Changes to an antibody Fv against a GntR family regulator

The target was a GntR family transcriptional regulator from Actinomycetes.

Target sequence: MSSPDVVVRLDPGAPEPPYEQVREAVRAQVDDGTLRPGTRLPPVRRLAETLGLAPGTVARAYKELEALGLIETRGRAGSVVTGGGVERAAREAATTYVGQARGLGLADDEVLELVRRTLRG

Starting Fv, with each chain numbered sequentially: VH: QVQLVQSGAEVKKPGSSVKVSCKASGYTFTHYMIEWVRQAPGQGLEWMGIIGAYNGQADYNQRFKGRVTITADESTSTAYMELSSLRSEDTAVYYCARSSWITPQGLDLWGQGTLVTVSS VL: DIVMTQTPLSLSVTPGQPASISCRSSQSLLDEYGETHLHWYLQKPGQSPQLLIYEVSNRASGVPDRFSGSGSGTDFTLKISRVEAEDVGVYYCMQSIAFIATFGQGTKLEIK

Folding the sequences together gives this model.
């Protein structure tokens, strides 16, 4: 078994609530490169069991990390470390374009060709 | 009462679109994903796609990519699946079902199904 | 796509006797965190599917203990220790390890 090691050490004496401690630990590891873009985080249930926390507490931390653009949750694919806010914004723009182009009836190759032509302009 | 209630049966002509709704009640909508599965008459189950209610992120089975759009409206706790360019082969019962992104346990709640009949 | 193969496709059982349904996947369903993403559903006549077993061996809420699941890797089994009339319907296995989930073909259980 080869799984990423997400290190979270809770301090029950700290003034920060557990969800903030989880969020900060993950954020720090993303920022220092320990958790690289594309790394899948542990499922919420699994991390919660490991830490002795309610799943909702870990879920809150993950939601806040996603709001900061540091991770993305994609259905059952799980929560994955991103390249940060710029990458997320670019991906959202691409998703919007593809949806709009398909709504106009363009085939996939026409969708791609329009992007190529736009890049030349 | 925890349930998913889908919109009613539809009869459609080839080339048109259908949009099926799936209203959730009795649970925290944003703690779950909504998945869509269809079943042609006398056939098995075919997974179509998924949406995360808390972030609006949808993903699709490649077989349907380009024809299926899945959306969610958090304010009404309702998910939608729209299938375009309908063919007779799309005649099926369409189900929504939920799964937890927090504590995954398979599809633990299913809607009642929506029959979509595509005929000329 | 991960192919899910069920055997048998049809099963006729005397009430009170055991039944066994096999499900094989074209790839391992074990994830990097040690969880196996194989689930079983029952679709009774005229009804929506209902979850029976999740993650190989865990019974869903309200499912009788005569239902049990086992297996690992690519080979999985659903067992009913004593079949009852209410168990009639079509049984499906499903994998959820891949981005695109897939179901087995179904196994129809009938009472003879």
């Amino acid at each position: 078994m080869s799984s990423p090691d997400v290190v979270v050490r809770l301090d029950p004496g700290a003034p920060e609530p557990p969800y903030e401690q989880v969020r900060e630990a993950v954020r720090a590891q993303v920022d220092d490169g320990t958790l690289r873009p594309g790394t899948r985080l542990p499922p919420v249930r699994r991390l919660a069991e490991t830490l002795g926390l309610a799943p909702g507490t870990v879920a809150r931390a993950y939601k806040e990390l996603e709001a900061l653009g540091l991770i993305e949750t994609r259905g059952r694919a799980g929560s994955v470390v991103t390249g940060g806010g710029v990458e997320r914004a670019a991906r959202e723009a691409a998703t919007t374009y593809v949806g709009q182009a398909r709504g106009l009836g363009l085939a996939d190759d026409e969708v791609l060709e329009l992007v190529r032509r736009t890049l030349r302009g | 009462q925890v349930q998913l209630v889908q919109s009613g049966a539809e009869v459609k002509k080839p080339g048109s679109s259908v949009k099926v709704s799936c209203k959730a009640s009795g649970y925290t909508f944003t703690h779950y994903m909504i998945e869509w599965v269809r079943q042609a008459p006398g056939q098995g189950l075919e997974w179509m796609g998924i949406i995360g209610a808390y972030n609006g992120q949808a993903d699709y089975n490649q077989r349907f990519k380009g024809r299926v759009t899945i959306t969610a409206d958090e304010s009404t706790s309702t998910a939608y699946m729209e299938l375009s360019s309908l063919r007779s082969e799309d005649t099926a019962v369409y189900y929504c079902a939920r799964s937890s992104w927090i504590t995954p346990q398979g599809l633990d709640l299913w809607g009642q199904g929506t029959l979509v009949t595509v005929s000329s | 796509d991960i192919v899910m193969t069920q055997t048998p496709l049809s099963l006729s059982v005397t009430p009170g006797q055991p039944a066994s349904i096999s499900c094989r996947s074209s790839q391992s369903l074990l994830d990097e965190y040690g969880e196996t993403h194989l689930h079983w559903y029952l679709q009774k006549p005229g009804q929506s599917p209902q979850l029976l077993i999740y993650e190989v061996s865990n019974r869903a809420s309200g499912v009788p203990d005569r239902f049990s699941g086992s297996g690992s890797g690519t080979d999985f089994t659903l067992k009913i220790s004593r079949v009852e009339a209410e168990d009639v319907g079509v049984y499906y296995c499903m994998q959820s390890i891949a981005f695109i989930a897939t179901f087995g073909q179904g196994t129809k259980l009938e009472i003879k």

All structures and outcomes described here were predicted by computation, and none was tested in an experiment.

The first design made the change Gly52→Leu in heavy-chain CDR-H2, where glycine had no consistent contact with the target. It ranked higher than the start and became the parent sequence. Leucine packed against target Thr73, while heavy-chain Tyr54 lost its packing there and light-chain Tyr33 let go of target Arg40 and Leu41. The nonpolar side chain probably filled space that glycine had left empty.

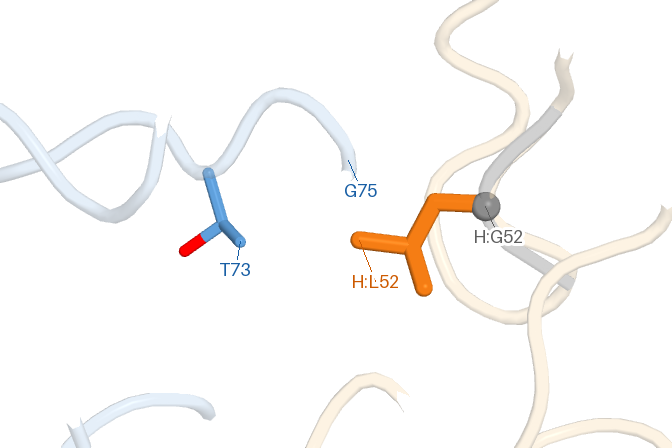
Heavy-chain Gly52→Leu beside target Thr73 and Gly75, with the old residue in gray, the new one in orange and target residues in blue. The close-ups each come from a single predicted structure, whose polar contacts are dashed; the text goes by what most predictions agree on, which may be fewer bonds.

In heavy-chain CDR-H3, Ile102→Tyr replaced a side chain that rested on target Pro55 and Ala59. This design ranked far lower than the parent sequence. The complex could not be modelled with confidence, so no contacts explained the drop, though a rigid ring with a polar tip may have suited this small nonpolar patch poorly.

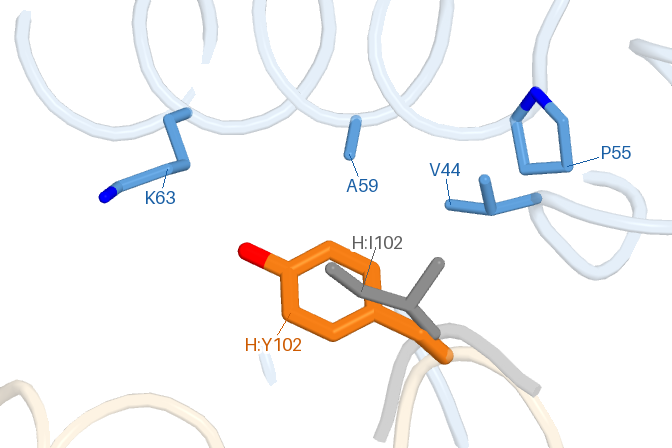
Heavy-chain Ile102→Tyr with target Val44, Pro55, Ala59 and Lys63.

Heavy-chain Leu52→Asn exchanged the leucine lying against target Thr73 for a polar residue of similar size. The result ranked far lower, and no reliable binding arrangement emerged. Nonpolar character seemed to matter here, perhaps because an amide is costly to bury without hydrogen-bond partners.

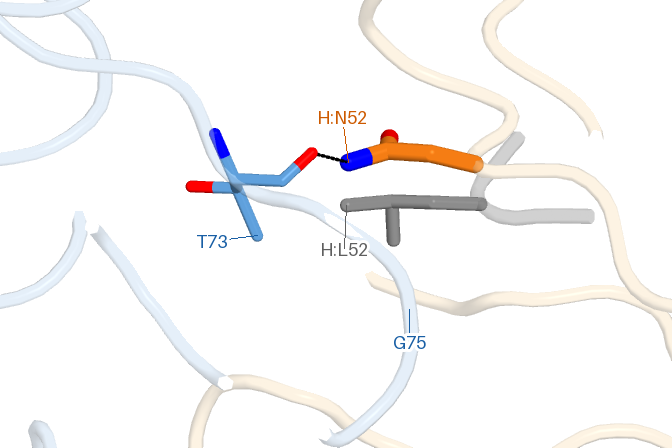
Heavy-chain Leu52→Asn near target Thr73 and Gly75.

Light-chain Glu35, in CDR-L1, formed salt bridges with target Arg45 and Arg46. With Glu35→Tyr the design ranked higher, and the change was kept. Tyrosine lay against target Arg45, and heavy-chain Pro104 replaced heavy-chain Thr103 in packing against that arginine. An aromatic ring can cover arginine's long side chain, which may have been worth more than salt bridges competing with water.

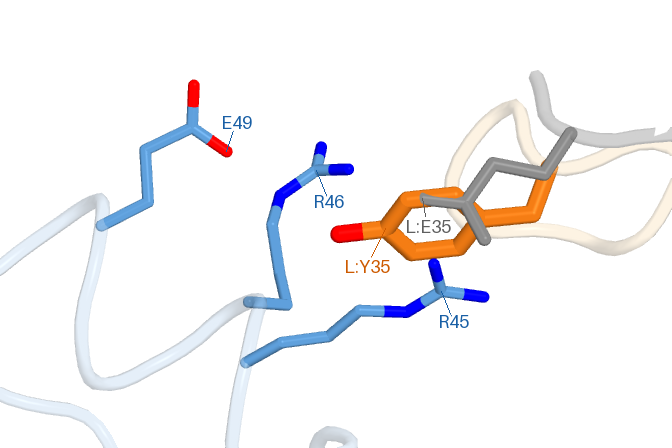
Light-chain Glu35→Tyr with target Arg45, Arg46 and Glu49.

Ala98→His enlarged a light-chain CDR-L3 residue that only grazed target Arg76. The design ranked about level with the parent sequence, which was retained. The histidine's backbone hydrogen-bonded to Arg76, and heavy-chain Leu52 reached target Gly75. A backbone bond needs no particular side chain, so the histidine ring probably added little.

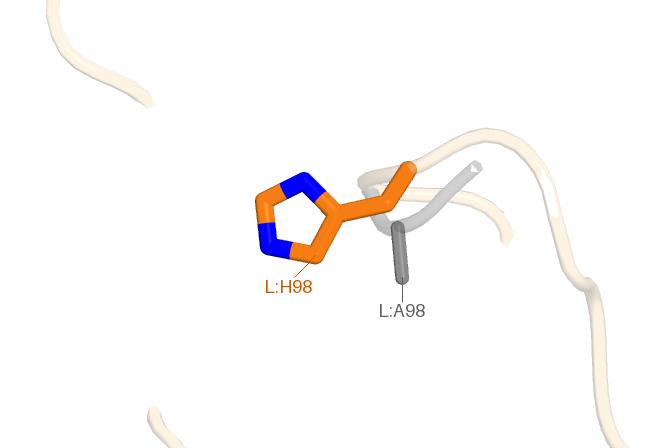
Light-chain Ala98→His, with no target residue near enough to be drawn.

Heavy-chain Leu52→Pro put a cyclic residue in place of the leucine contacting target Thr73. This design ranked far lower. Proline merely brushed target Gly75, heavy-chain Asn55 stopped packing against target Glu66, and light-chain Ser96 lost a backbone hydrogen bond to target Arg76. Proline likely lacked leucine's reach and may also have strained the loop.

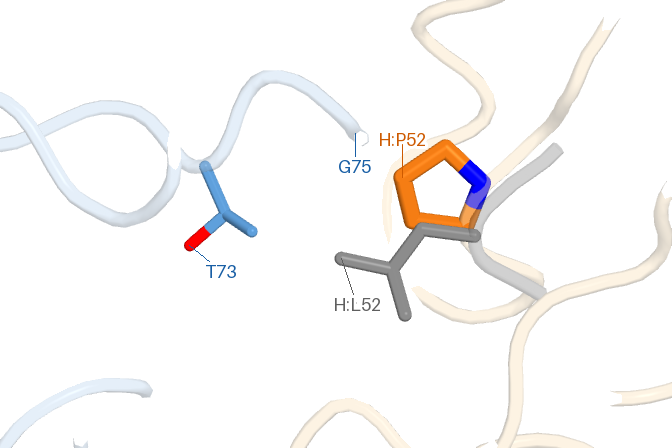
Heavy-chain Leu52→Pro beside target Thr73 and Gly75.

In light-chain CDR-L1, Tyr33→Asp altered a residue that covered target Pro42, Pro43 and Arg46 and bonded to Arg46 through its backbone. The design ranked lower. Aspartate kept only the Pro43 contact, suggesting that a short, charged side chain could not replace a broad ring on the two prolines.

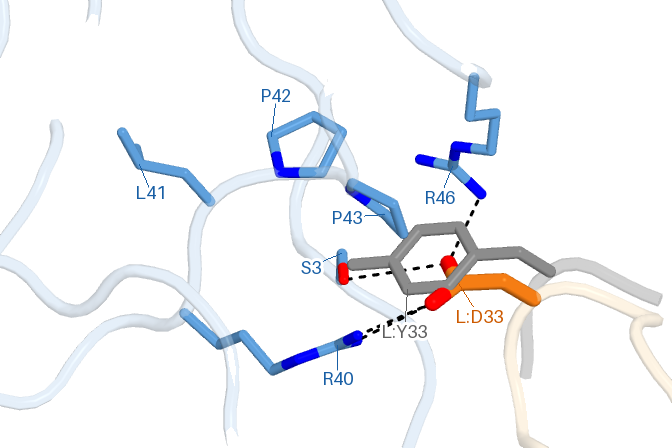
Light-chain Tyr33→Asp among target residues including Pro42, Pro43 and Arg46.

Gln57→Asn shortened a heavy-chain CDR-H2 side chain that hydrogen-bonded to target Glu72. The design ranked higher and became the new parent sequence. Asparagine bonded to the backbone of target Thr73 and packed against target Arg74, which also gained a hydrogen bond from the backbone of heavy-chain Ala58. Heavy-chain Ile50 met target Gly75, and light-chain Phe99 took over from light-chain Ser96 against target Arg76. The shorter amide probably let the loop settle more snugly along the target's strand.

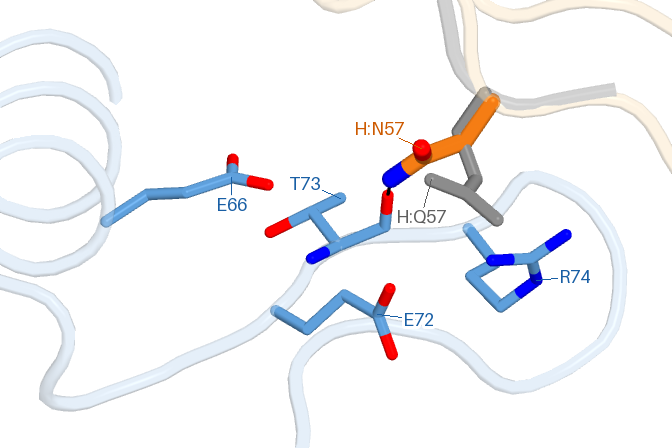
Heavy-chain Gln57→Asn with target Glu66, Glu72, Thr73 and Arg74.

In the same loop, heavy-chain Asn55 packed against target Glu66 and hydrogen-bonded to both it and the target Thr73 backbone. The design carrying Asn55→Ser ranked lower. Serine hardly reached either partner and was presumably too short to bridge them. Light-chain Phe99 also lost its packing against target Arg76, although light-chain Glu32 and Tyr33 gained hydrogen bonds to target Ser3.

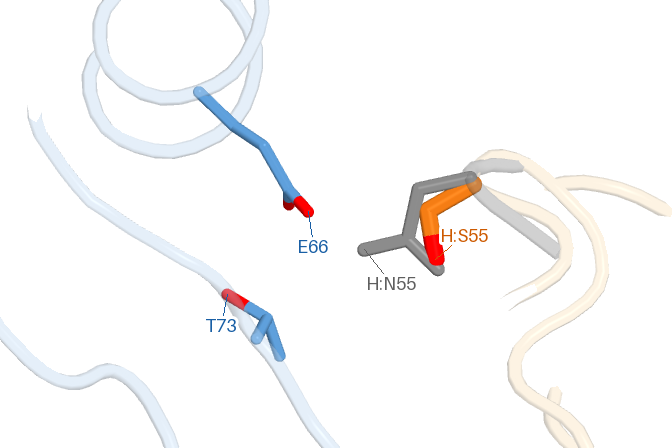
Heavy-chain Asn55→Ser near target Glu66 and Thr73, with the old binder superimposed on the new pose.

Light-chain Tyr35→Glu restored the starting residue in place of the ring lying on target Arg45. This ranked lower, so tyrosine stayed. The salt bridges to target Arg45 and Arg46 returned, but heavy-chain Pro104 left Arg45 and light-chain Phe99 left target Arg76. Packing around Arg45 again appeared to count for more than pairing charges.

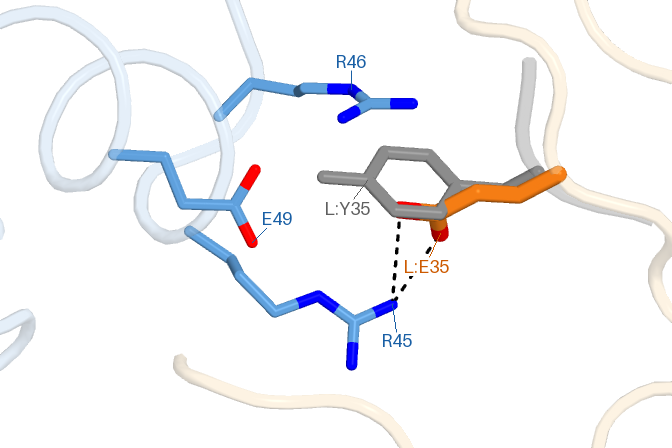
Light-chain Tyr35→Glu with target Arg45, Arg46 and Glu49.

Heavy-chain Ile102→Met put a flexible side chain where isoleucine touched target Pro55 and Ala59. The ranking was essentially unchanged, and isoleucine remained. Methionine held both contacts and added target Val44, while the light-chain Phe99 backbone bonded to target Arg76. Either medium-sized nonpolar residue apparently served this patch.

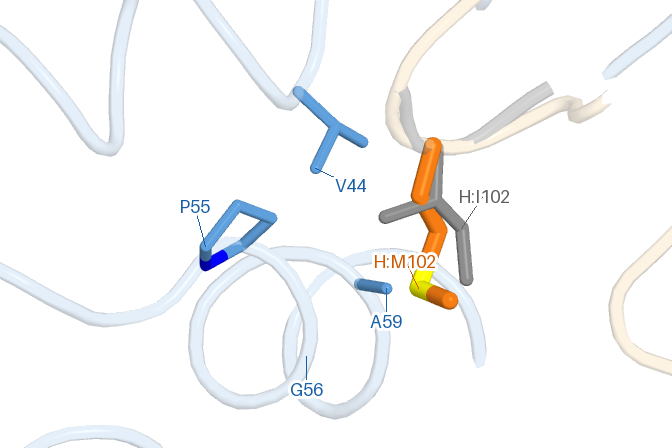
Heavy-chain Ile102→Met with target Val44, Pro55, Gly56 and Ala59.

Light-chain Tyr33→Trp enlarged the ring over target Pro42, Pro43 and Arg46. The design ranked alongside the parent sequence and was not carried forward. Tryptophan kept that packing and extended to target Arg40 and Leu41, and light-chain Tyr35 reached Arg46, but the backbone hydrogen bond to Arg46 disappeared. Covering the prolines with an aromatic ring may have been the main requirement.

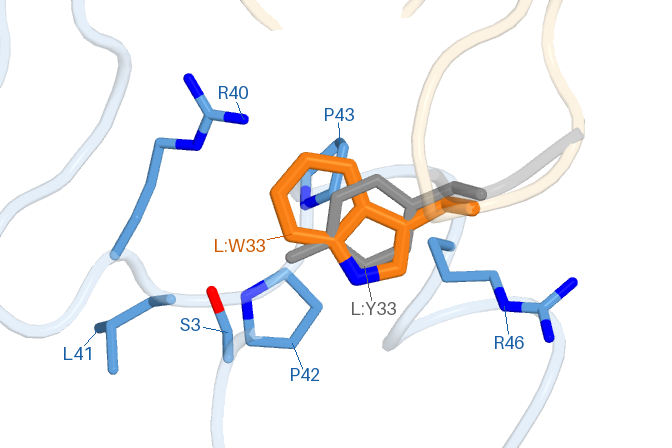
Light-chain Tyr33→Trp with target Ser3, Arg40, Leu41, Pro42, Pro43 and Arg46.

Heavy-chain Ile102→Trp brought a double ring to isoleucine's place on target Pro55 and Ala59. It ranked lower. Tryptophan retained both contacts, added target Gly56 and made a backbone-to-backbone hydrogen bond with target Arg45, so the contacts did not explain the result. Aromatic shape may have been unfavorable here, but size alone was not the issue, since the smaller tyrosine had caused a larger drop.

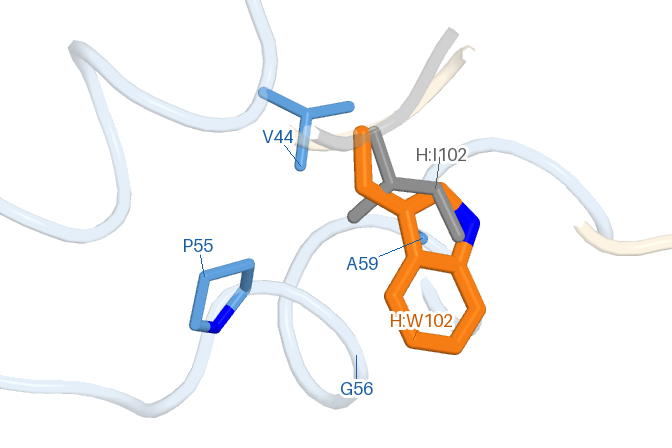
Heavy-chain Ile102→Trp with target Val44, Pro55, Gly56 and Ala59.

Heavy-chain Asn55→Asp turned the amide bridging target Glu66 and Thr73 into a carboxylate. The design ranked far lower and yielded no trustworthy model of the complex. Aspartate's side chain normally cannot donate hydrogen bonds, and it would plausibly have repelled Glu66.

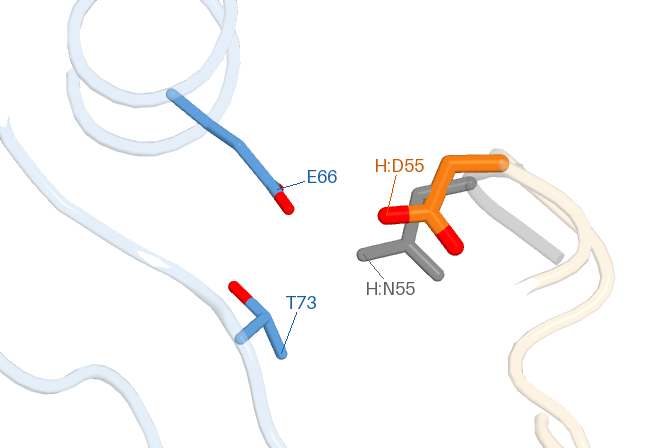
Heavy-chain Asn55→Asp beside target Glu66 and Thr73.

In light-chain CDR-L3, Phe99→Ala removed a ring that leaned on target Arg76. The ranking held about steady, and the parent sequence was kept. Alanine scarcely contacted the arginine, implying that the ring's packing had contributed little.

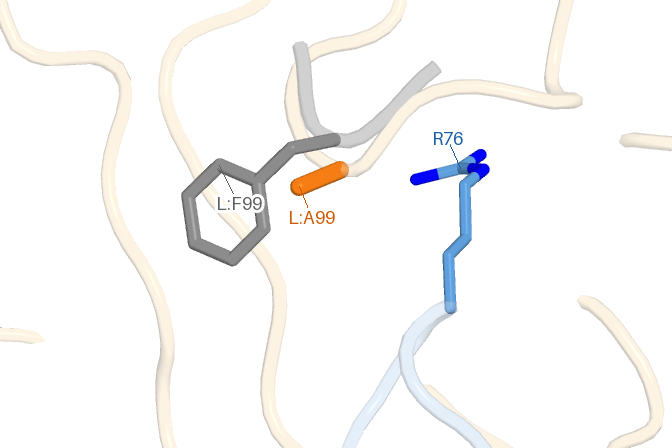
Light-chain Phe99→Ala near target Arg76.

Glu32→Asp shortened the light-chain CDR-L1 residue that formed a salt bridge with target Arg40. This design ranked about the same and was not adopted. Aspartate lost the bridge and only skimmed target Met1 and Ser3, so that charge pair appeared dispensable.

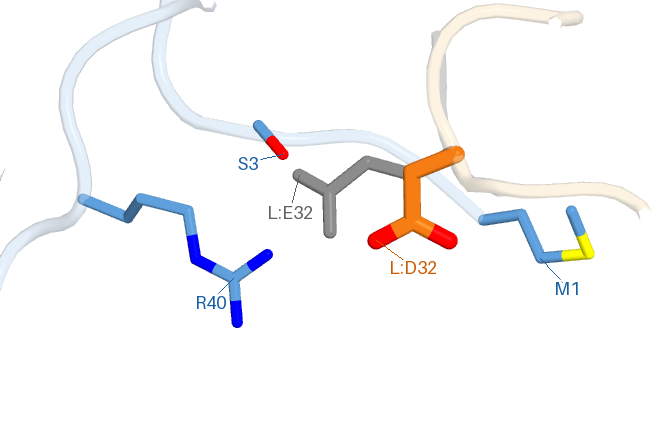
Light-chain Glu32→Asp with target Met1, Ser3 and Arg40.

Light-chain Ser96→Gly trimmed a CDR-L3 residue in marginal contact with target Arg76. It ranked on a par with the parent sequence, and serine stayed. Glycine's backbone hydrogen-bonded to Arg76, but this, like the other CDR-L3 contacts there, seemed to matter little.

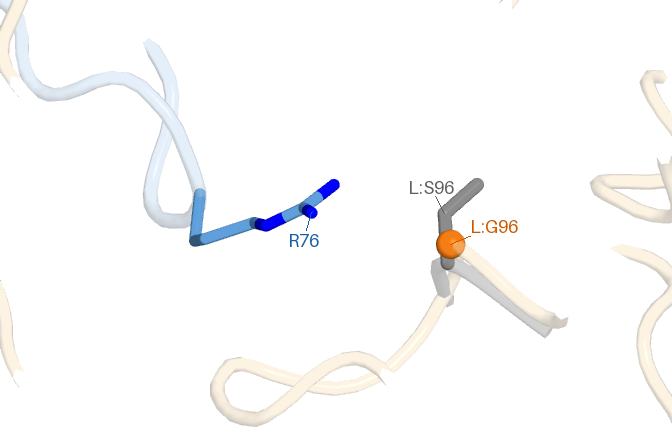
Light-chain Ser96→Gly near target Arg76.

The best design overall combined heavy-chain Gly52→Leu and Gln57→Asn with light-chain Glu35→Tyr. It ranked far higher than the start, and its interface was predicted with confidence.

Final sequence: VH: QVQLVQSGAEVKKPGSSVKVSCKASGYTFTHYMIEWVRQAPGQGLEWMGIILAYNGNADYNQRFKGRVTITADESTSTAYMELSSLRSEDTAVYYCARSSWITPQGLDLWGQGTLVTVSS VL: DIVMTQTPLSLSVTPGQPASISCRSSQSLLDEYGYTHLHWYLQKPGQSPQLLIYEVSNRASGVPDRFSGSGSGTDFTLKISRVEAEDVGVYYCMQSIAFIATFGQGTKLEIK

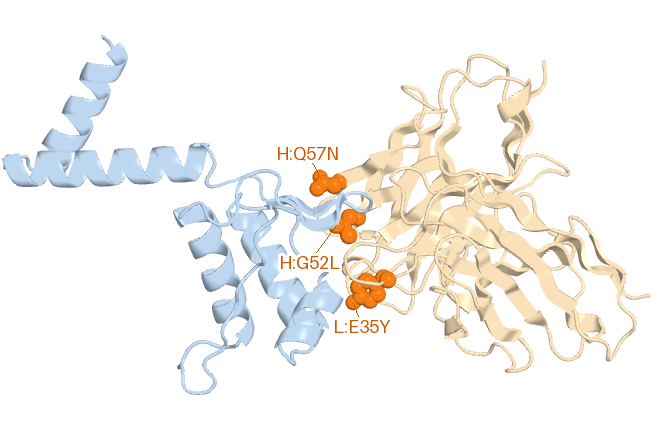
The whole final complex, with the target in pale blue, the binder in pale orange and the side chains that differ from the start as orange spheres.

Along the target's Glu72 to Arg74 strand and nearby Glu66, the predictions favored nonpolar leucine at heavy-chain position 52 and short, neutral amides at 55 and 57 that bonded to the target backbone. On target Pro55 and Ala59, they favored isoleucine or methionine at heavy-chain 102. In the light chain they preferred aromatic rings, with tyrosine or tryptophan at 33 over target Pro42 and Pro43, and tyrosine at 35 against target Arg45. Heavy-chain Tyr54, Asp59 and Trp101 and light-chain Glu55 also lined the modelled interface but were never varied, while light-chain 32, 96, 98 and 99 tolerated the changes tried. The predictions argued against glycine, asparagine or proline at heavy-chain 52, serine or aspartate at 55, the longer glutamine at 57, tyrosine or tryptophan at 102, and acidic side chains at light-chain 33 and 35.